The starting design is a 125-residue nanobody (VHH) directed at an excisionase family DNA binding domain-containing protein from Bacillota, and it has no reliably predicted position on that target. All structures and outcomes described here are computed predictions, and none has been measured in an experiment.

Target sequence, possibly a single domain of the protein: MAEQTQVEIKDKFCLTIDEASAYFNIGEKKLSRIVTDNIDTGFIIQNGVKFLIKRKQFETFLENLTAI

Starting nanobody: QLQLQESGPGLVKPSETLSLTCTVSGGDIDLIIFYYGWIRQPPGKGLEWIGHIYFLGNAEYNPSLENRVTISVDTSKNQFSLKLSSVTAADTAVYYCARGRSSGYSDDEYYFDYRGQGTLVTVSS

Residues are numbered sequentially along each chain, without an antibody numbering scheme. Target residues are marked as such, and all others belong to the nanobody, whose binding loops are CDR1, CDR2 and CDR3. Each round mutates the template, meaning the best design so far.

## Round 1: position 101

The mutation p.Arg101Asn removes a positive charge from CDR3, where the contacts of Arg101 cannot be assigned. It is predicted to be tolerated, without benefit, and the template stays. Asn101 hydrogen-bonds to target Lys50 through its backbone, which implies little about side-chain preference.

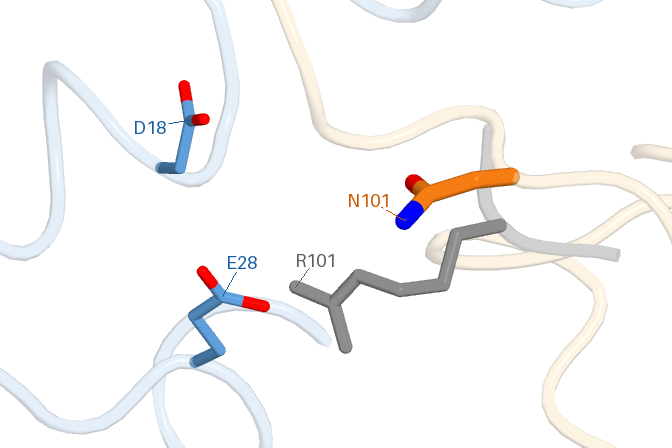
The p.Arg101Asn site with target Asp18 and Glu28; close-ups show the old side chain in gray, the new one in orange and target residues in blue. Dashes in these pictures mark polar contacts in a single prediction; the text counts only contacts that most of the models share.

## Round 2: position 103

Ser103 in CDR3, also without defined contacts, gives way to a large aromatic residue in p.Ser103Trp. Predicted binding is essentially unchanged. The nanobody still cannot be placed reliably, and serine is kept.

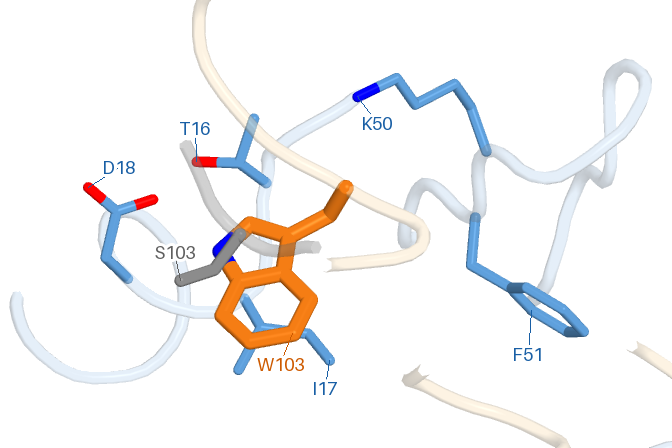
The p.Ser103Trp site with target Thr16, Ile17, Asp18, Lys50 and Phe51.

## Round 3: position 33

In CDR1, p.Ile33Leu reshapes a hydrophobic residue whose partners are undefined. This is predicted to strengthen binding, and the variant becomes the template. The nanobody now has a defined position, with Leu33 against target Ile17, Glu28 and Ser32, all in helices. Leucine branches farther from the backbone than isoleucine, which may fit this surface better.

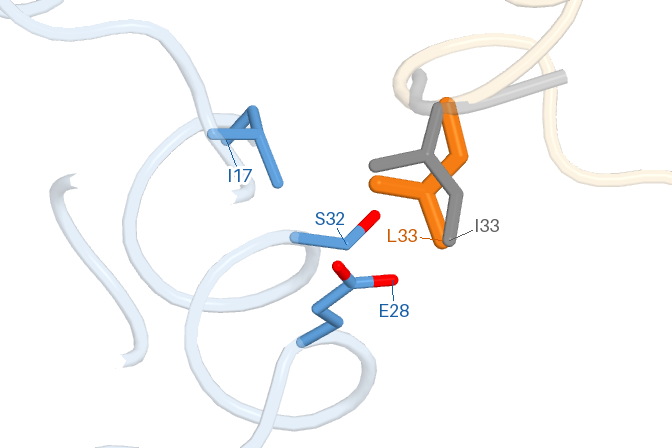
The p.Ile33Leu site with target Ile17, Glu28 and Ser32.

## Round 4: positions 56, 101 and 104

This round combines p.Leu56Arg in CDR2 with p.Arg101Lys and p.Gly104Tyr in CDR3. Leu56 rests on target Ile39, and Gly104 grazes target Thr16 and Lys50. Arg101 forms a salt bridge with target Asp18 and a backbone hydrogen bond to target Lys50.

The combination is predicted to be advantageous and is carried forward. Lys101 pairs with target Asp18 and Glu28, Tyr104 packs against and hydrogen-bonds to target Asp18, and Arg56 only brushes target Ile39. Ser102 and Tyr105 replace His52 in packing against target Val49, although Ser102 loses its hydrogen bond to that residue's backbone and Phe55 leaves target Gln46. Fuller engagement of the acidic patch may explain the gain, but no single mutation can be credited.

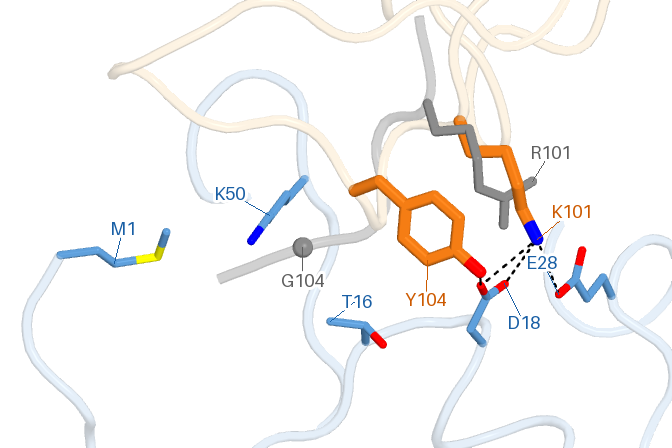
The p.Arg101Lys and p.Gly104Tyr sites with target Thr16, Asp18, Glu28 and Lys50.

## Round 5: positions 32, 33 and 101

Here p.Ile32Val accompanies the reversions p.Leu33Ile and p.Lys101Arg. Ile32 in CDR1 sits against target Ser32, Val35 and Phe51, Leu33 against target Ile17, Glu28 and Ser32, and Lys101 bridges target Asp18 and Glu28.

Together they are predicted to weaken binding, so the template stands. Contact with target Ile17 passes from position 33 to Val32, while Arg101 keeps the salt bridges. Phe55 gains target Gln46, Arg56 settles on target Ile39, and Ser102 trades packing on target Val49 for a hydrogen bond to its backbone. With so little lost, the contacts offer no clear explanation.

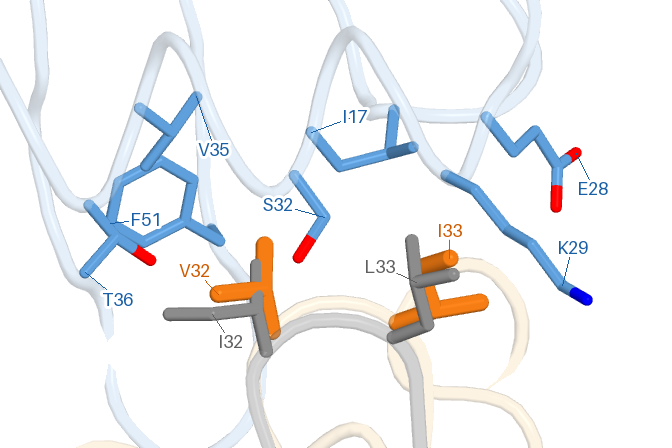
The p.Ile32Val and p.Leu33Ile sites with target Ile17, Glu28, Ser32, Val35 and Phe51.

## Round 6: position 58

The CDR2 mutation p.Asn58Thr replaces a residue with no persistent target contact. It is predicted to be neutral and is not adopted. Thr58 also lacks a steady partner, probably explaining the indifference.

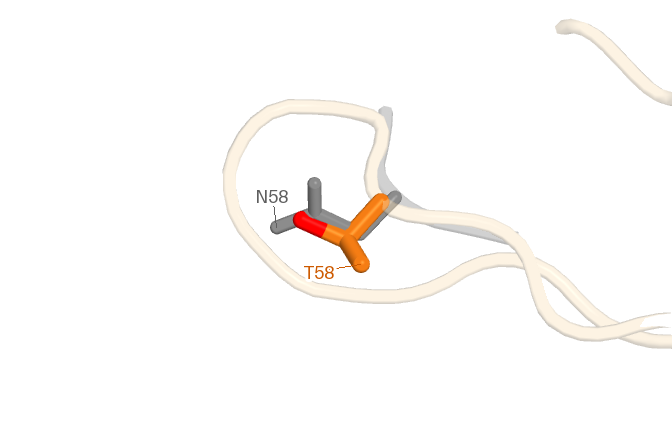
The p.Asn58Thr site, with no target residue near enough to draw.

## Round 7: positions 58, 101 and 102

The mutations are p.Asn58Ile, p.Lys101Arg and p.Ser102Thr. Asn58 has no steady partner, Lys101 pairs with target Asp18 and Glu28, and Ser102 lies against target Val49.

The set is predicted to be severely damaging and is dropped. Arg101 retains the bridge to target Glu28 but not target Asp18. Ile58 skims target Gln46, Thr102 stays on target Val49, and Arg56 gains a salt bridge to target Asp40. The lost bridge may contribute, though its effect is not isolated.

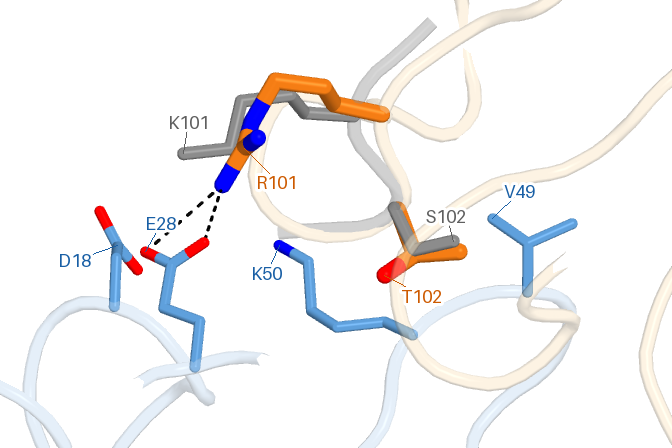
The p.Lys101Arg and p.Ser102Thr sites with target Asp18, Glu28, Val49 and Lys50.

## Round 8: positions 55, 101 and 103

This round introduces p.Phe55Tyr, p.Lys101Ser and p.Ser103Ile. Phe55 contacts target Ile39 and Phe51, Lys101 bridges target Asp18 and Glu28, and Ser103 touches target Asp18.

Binding is predicted to weaken greatly, and the template is retained. The nanobody shifts: Ser101 has no lasting contact, Tyr55 adds target Gln46, and Ile103 meets target Ile17. Ile32 moves from target Ser32 and Val35 to target Thr36, and Asp30 loses its hydrogen bond to target Ser32. New contacts of His52 with target Val49 and Arg56 with target Asp40 apparently cannot offset the lost charge pairing and displaced CDR1.

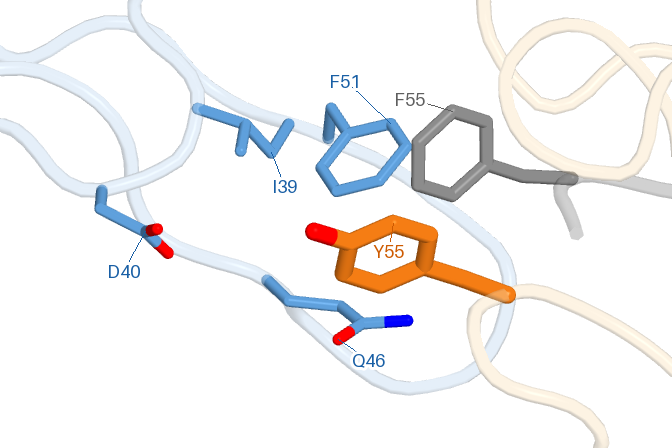
The p.Phe55Tyr site with target Ile39, Asp40, Gln46 and Phe51.

## Round 9: positions 32, 55 and 102

Each loop changes, through p.Ile32Tyr, p.Phe55Gln and p.Ser102Gly. Ile32 contacts target Ser32, Val35 and Phe51, Phe55 target Ile39 and Phe51, and Ser102 target Val49.

These mutations are predicted to be highly damaging and are discarded. No reliable binding position remains. Crowding at 32, lost hydrophobic surface at 55 and extra flexibility at 102 are all possible causes.

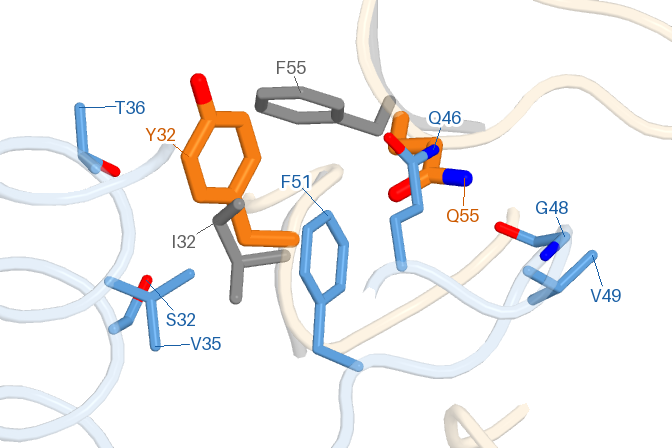
The p.Ile32Tyr and p.Phe55Gln sites, overlaid on the template's pose, with target Ser32, Val35, Gln46, Val49 and Phe51.

## Round 10: position 31

In CDR1, p.Leu31Val shortens a residue that only just reaches target Phe51. The change is predicted to be tolerated, with no gain, so leucine stays. Val31 makes no steady contact, suggesting that the original touch matters little.

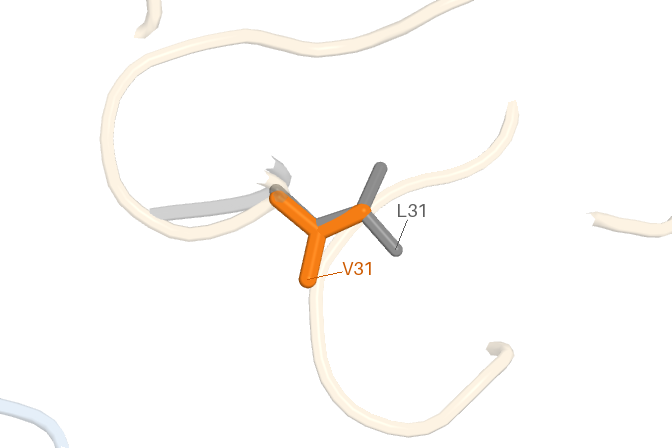
The p.Leu31Val site, with no target residue within drawing distance.

## Round 11: position 32

With p.Ile32Thr, a smaller, polar residue replaces the isoleucine lying against target Ser32, Val35 and Phe51. This alone is predicted to weaken binding sharply, and it is rejected. The nanobody can no longer be placed with confidence. Threonine probably covers the largely hydrophobic patch poorly and brings a hydroxyl that is costly to bury.

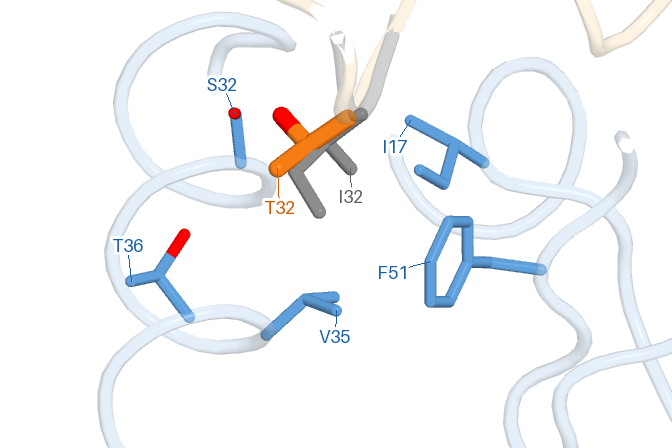
The p.Ile32Thr site, overlaid on the template's pose, with target Ile17, Ser32, Val35, Thr36 and Phe51.

## Round 12: positions 28, 102 and 106

The mutations p.Asp28Glu, p.Ser102Thr and p.Ser106Tyr come together. Asp28 in CDR1 and Ser106 in CDR3 lack steady partners, while Ser102 touches target Val49.

The set is predicted to be advantageous and gives the new template. Thr102 remains on target Val49, and the nanobody's Glu28 and Tyr106 make no lasting contact. Threonine's added methyl group may improve packing, but the contacts do not reveal the source of the gain. Its presence here suggests that Thr102 alone does not account for the decline in round 7.

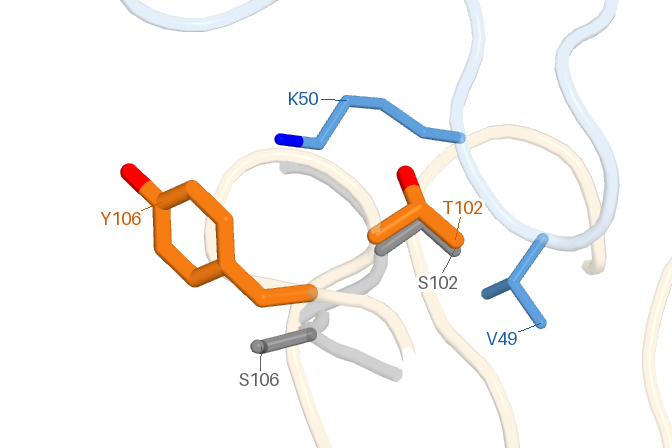
The p.Ser102Thr and p.Ser106Tyr sites with target Val49 and Lys50.

## Round 13: position 104

The mutation p.Tyr104Ser removes a side chain that lies against target Asp18, at a position that also hydrogen-bonds to it. Predicted binding hardly changes, and the template keeps tyrosine. Ser104 loses these interactions, so they appear dispensable in this background.

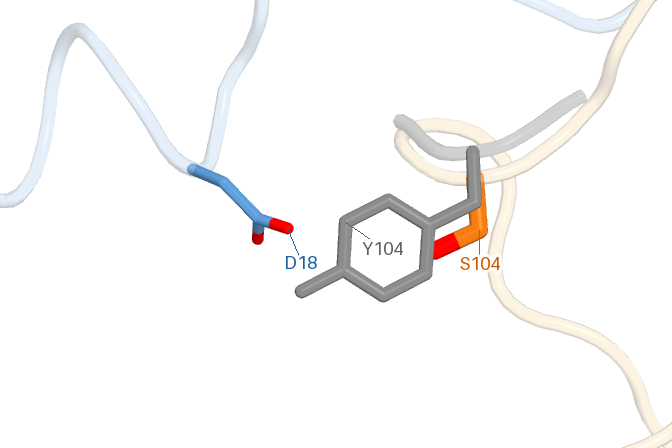
The p.Tyr104Ser site with target Asp18.

## Round 14: positions 32, 101 and 103

Ring-bearing residues enter through p.Ile32Tyr, p.Lys101His and p.Ser103Trp. Ile32 covers target Ser32, Val35 and Phe51, and Lys101 pairs with target Asp18 and Glu28. Ser103 touches target Asp18 and hydrogen-bonds to its backbone.

The combination is predicted to be very damaging and is set aside. The nanobody's placement becomes uncertain. Added bulk may obstruct the fit, and a mostly uncharged histidine is probably a poor substitute for lysine.

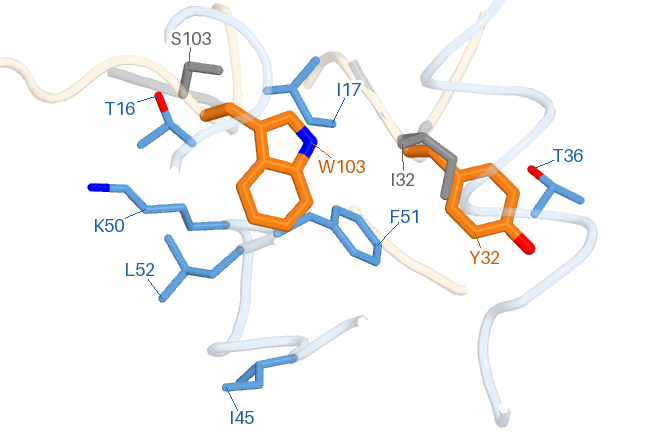
The p.Ser103Trp and p.Ile32Tyr sites, overlaid on the template's pose, with target Thr16, Ile17, Thr36, Lys50 and Phe51.

## Round 15: position 106

In CDR3, p.Tyr106Thr replaces an aromatic residue that has no steady target partner. It is predicted to strengthen binding and joins the template. Thr106 has no steady partner either, so contacts leave the gain unexplained, though an effect on loop shape is possible.

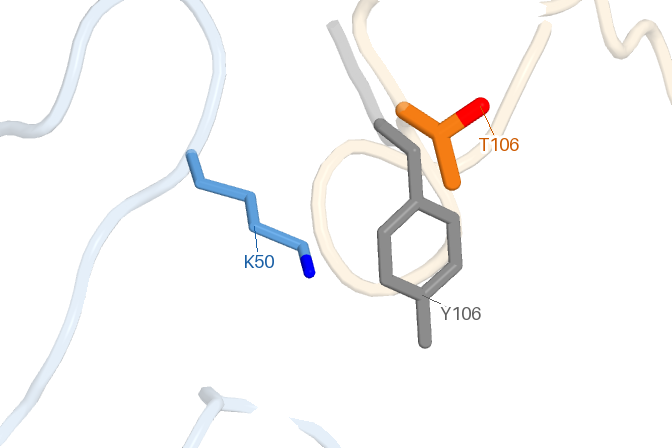
The p.Tyr106Thr site with target Lys50.

## Round 16: positions 32, 33 and 104

This round combines p.Ile32Leu, p.Leu33Phe and p.Tyr104Ser. Ile32 meets target Ser32, Val35 and Phe51, Leu33 target Ile17, Glu28 and Ser32, and Tyr104 target Asp18.

The mutations are predicted to weaken binding greatly, and none is kept. Leu32 has the same partners, but Phe33 loses target Ser32 and Ser104 disengages. Lys101, though unchanged, loses its salt bridges. Ser103 hydrogen-bonds to the side chain of target Asp18 instead of its backbone, and Arg56 rests on target Ile39. The larger Phe33 may disturb charge pairing around target Glu28, but its role is not isolated.

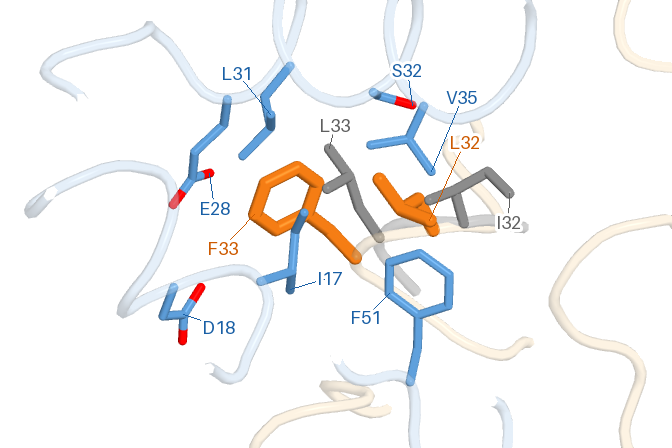
The p.Ile32Leu and p.Leu33Phe sites with target Ile17, Asp18, Glu28, Ser32, Val35 and Phe51.

## Round 17: position 32

Now p.Ile32Leu is made alone, at the residue contacting target Ser32, Val35 and Phe51. It is predicted to be severely damaging, so isoleucine remains. Leu32 keeps those partners and adds target Ile17, which does not explain the loss. The site seems to depend on isoleucine's exact shape, and this mutation could account for much of the decline in round 16.

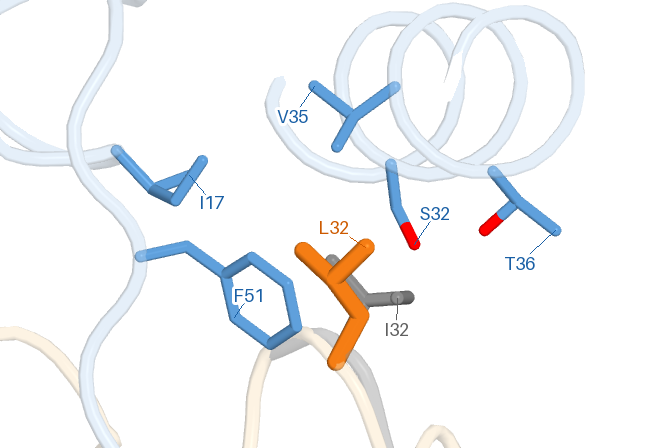
The p.Ile32Leu site with target Ile17, Ser32, Val35, Thr36 and Phe51.

## Round 18: position 35

In CDR1, p.Tyr35Met replaces a ring that lies against target Val49. The change is predicted to weaken binding and is not adopted. Met35 still touches target Val49, but a flexible chain may support it less well than a rigid ring.

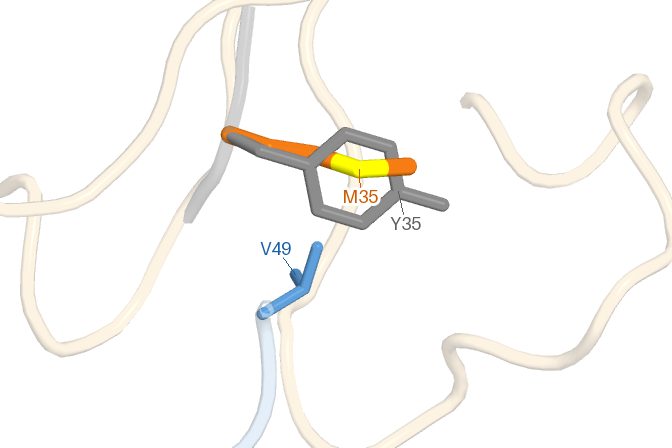
The p.Tyr35Met site with target Val49.

## The resulting design

The best design is the template from round 15: QLQLQESGPGLVKPSETLSLTCTVSGGEIDLILFYYGWIRQPPGKGLEWIGHIYFRGNAEYNPSLENRVTISVDTSKNQFSLKLSSVTAADTAVYYCARGKTSYYTDDEYYFDYRGQGTLVTVSS

Relative to the start, it carries p.Asp28Glu, p.Ile33Leu, p.Leu56Arg, p.Arg101Lys, p.Ser102Thr, p.Gly104Tyr and p.Ser106Thr. It is predicted to bind far better, with a confidently modelled interface.

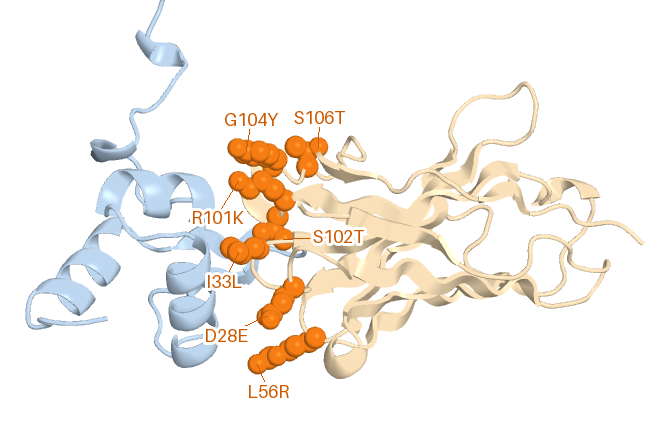
The whole final complex, with the target in pale blue, the nanobody in pale orange and side chains that differ from the start as orange spheres.

## What this target wants from a binder

The predictions favor precisely shaped aliphatic residues in CDR1: Ile32 against target Ser32, Val35 and Phe51, and Leu33 against target Ile17, Glu28 and Ser32. Single mutations support both choices, as well as tyrosine over methionine at 35, on target Val49. Tyr54, Thr102 and Tyr105 also surround that valine, Phe55 covers target Ile39 and Phe51, and Asp30 hydrogen-bonds to target Ser32, although their individual contributions are untested.

At target Asp18 and Glu28, the favored designs supply a positive Lys101 with a small, polar Ser103 nearby, a preference inferred from combined mutations. Threonine is favored over tyrosine at 106 despite making no steady contact, while positions 31, 58 and 104 tolerate the single mutations tried.

The predictions argue most clearly against replacing Ile32, even with leucine. They also disfavor combinations that break the salt bridges of Lys101, and they caution against treating added contacts as evidence of a better fit.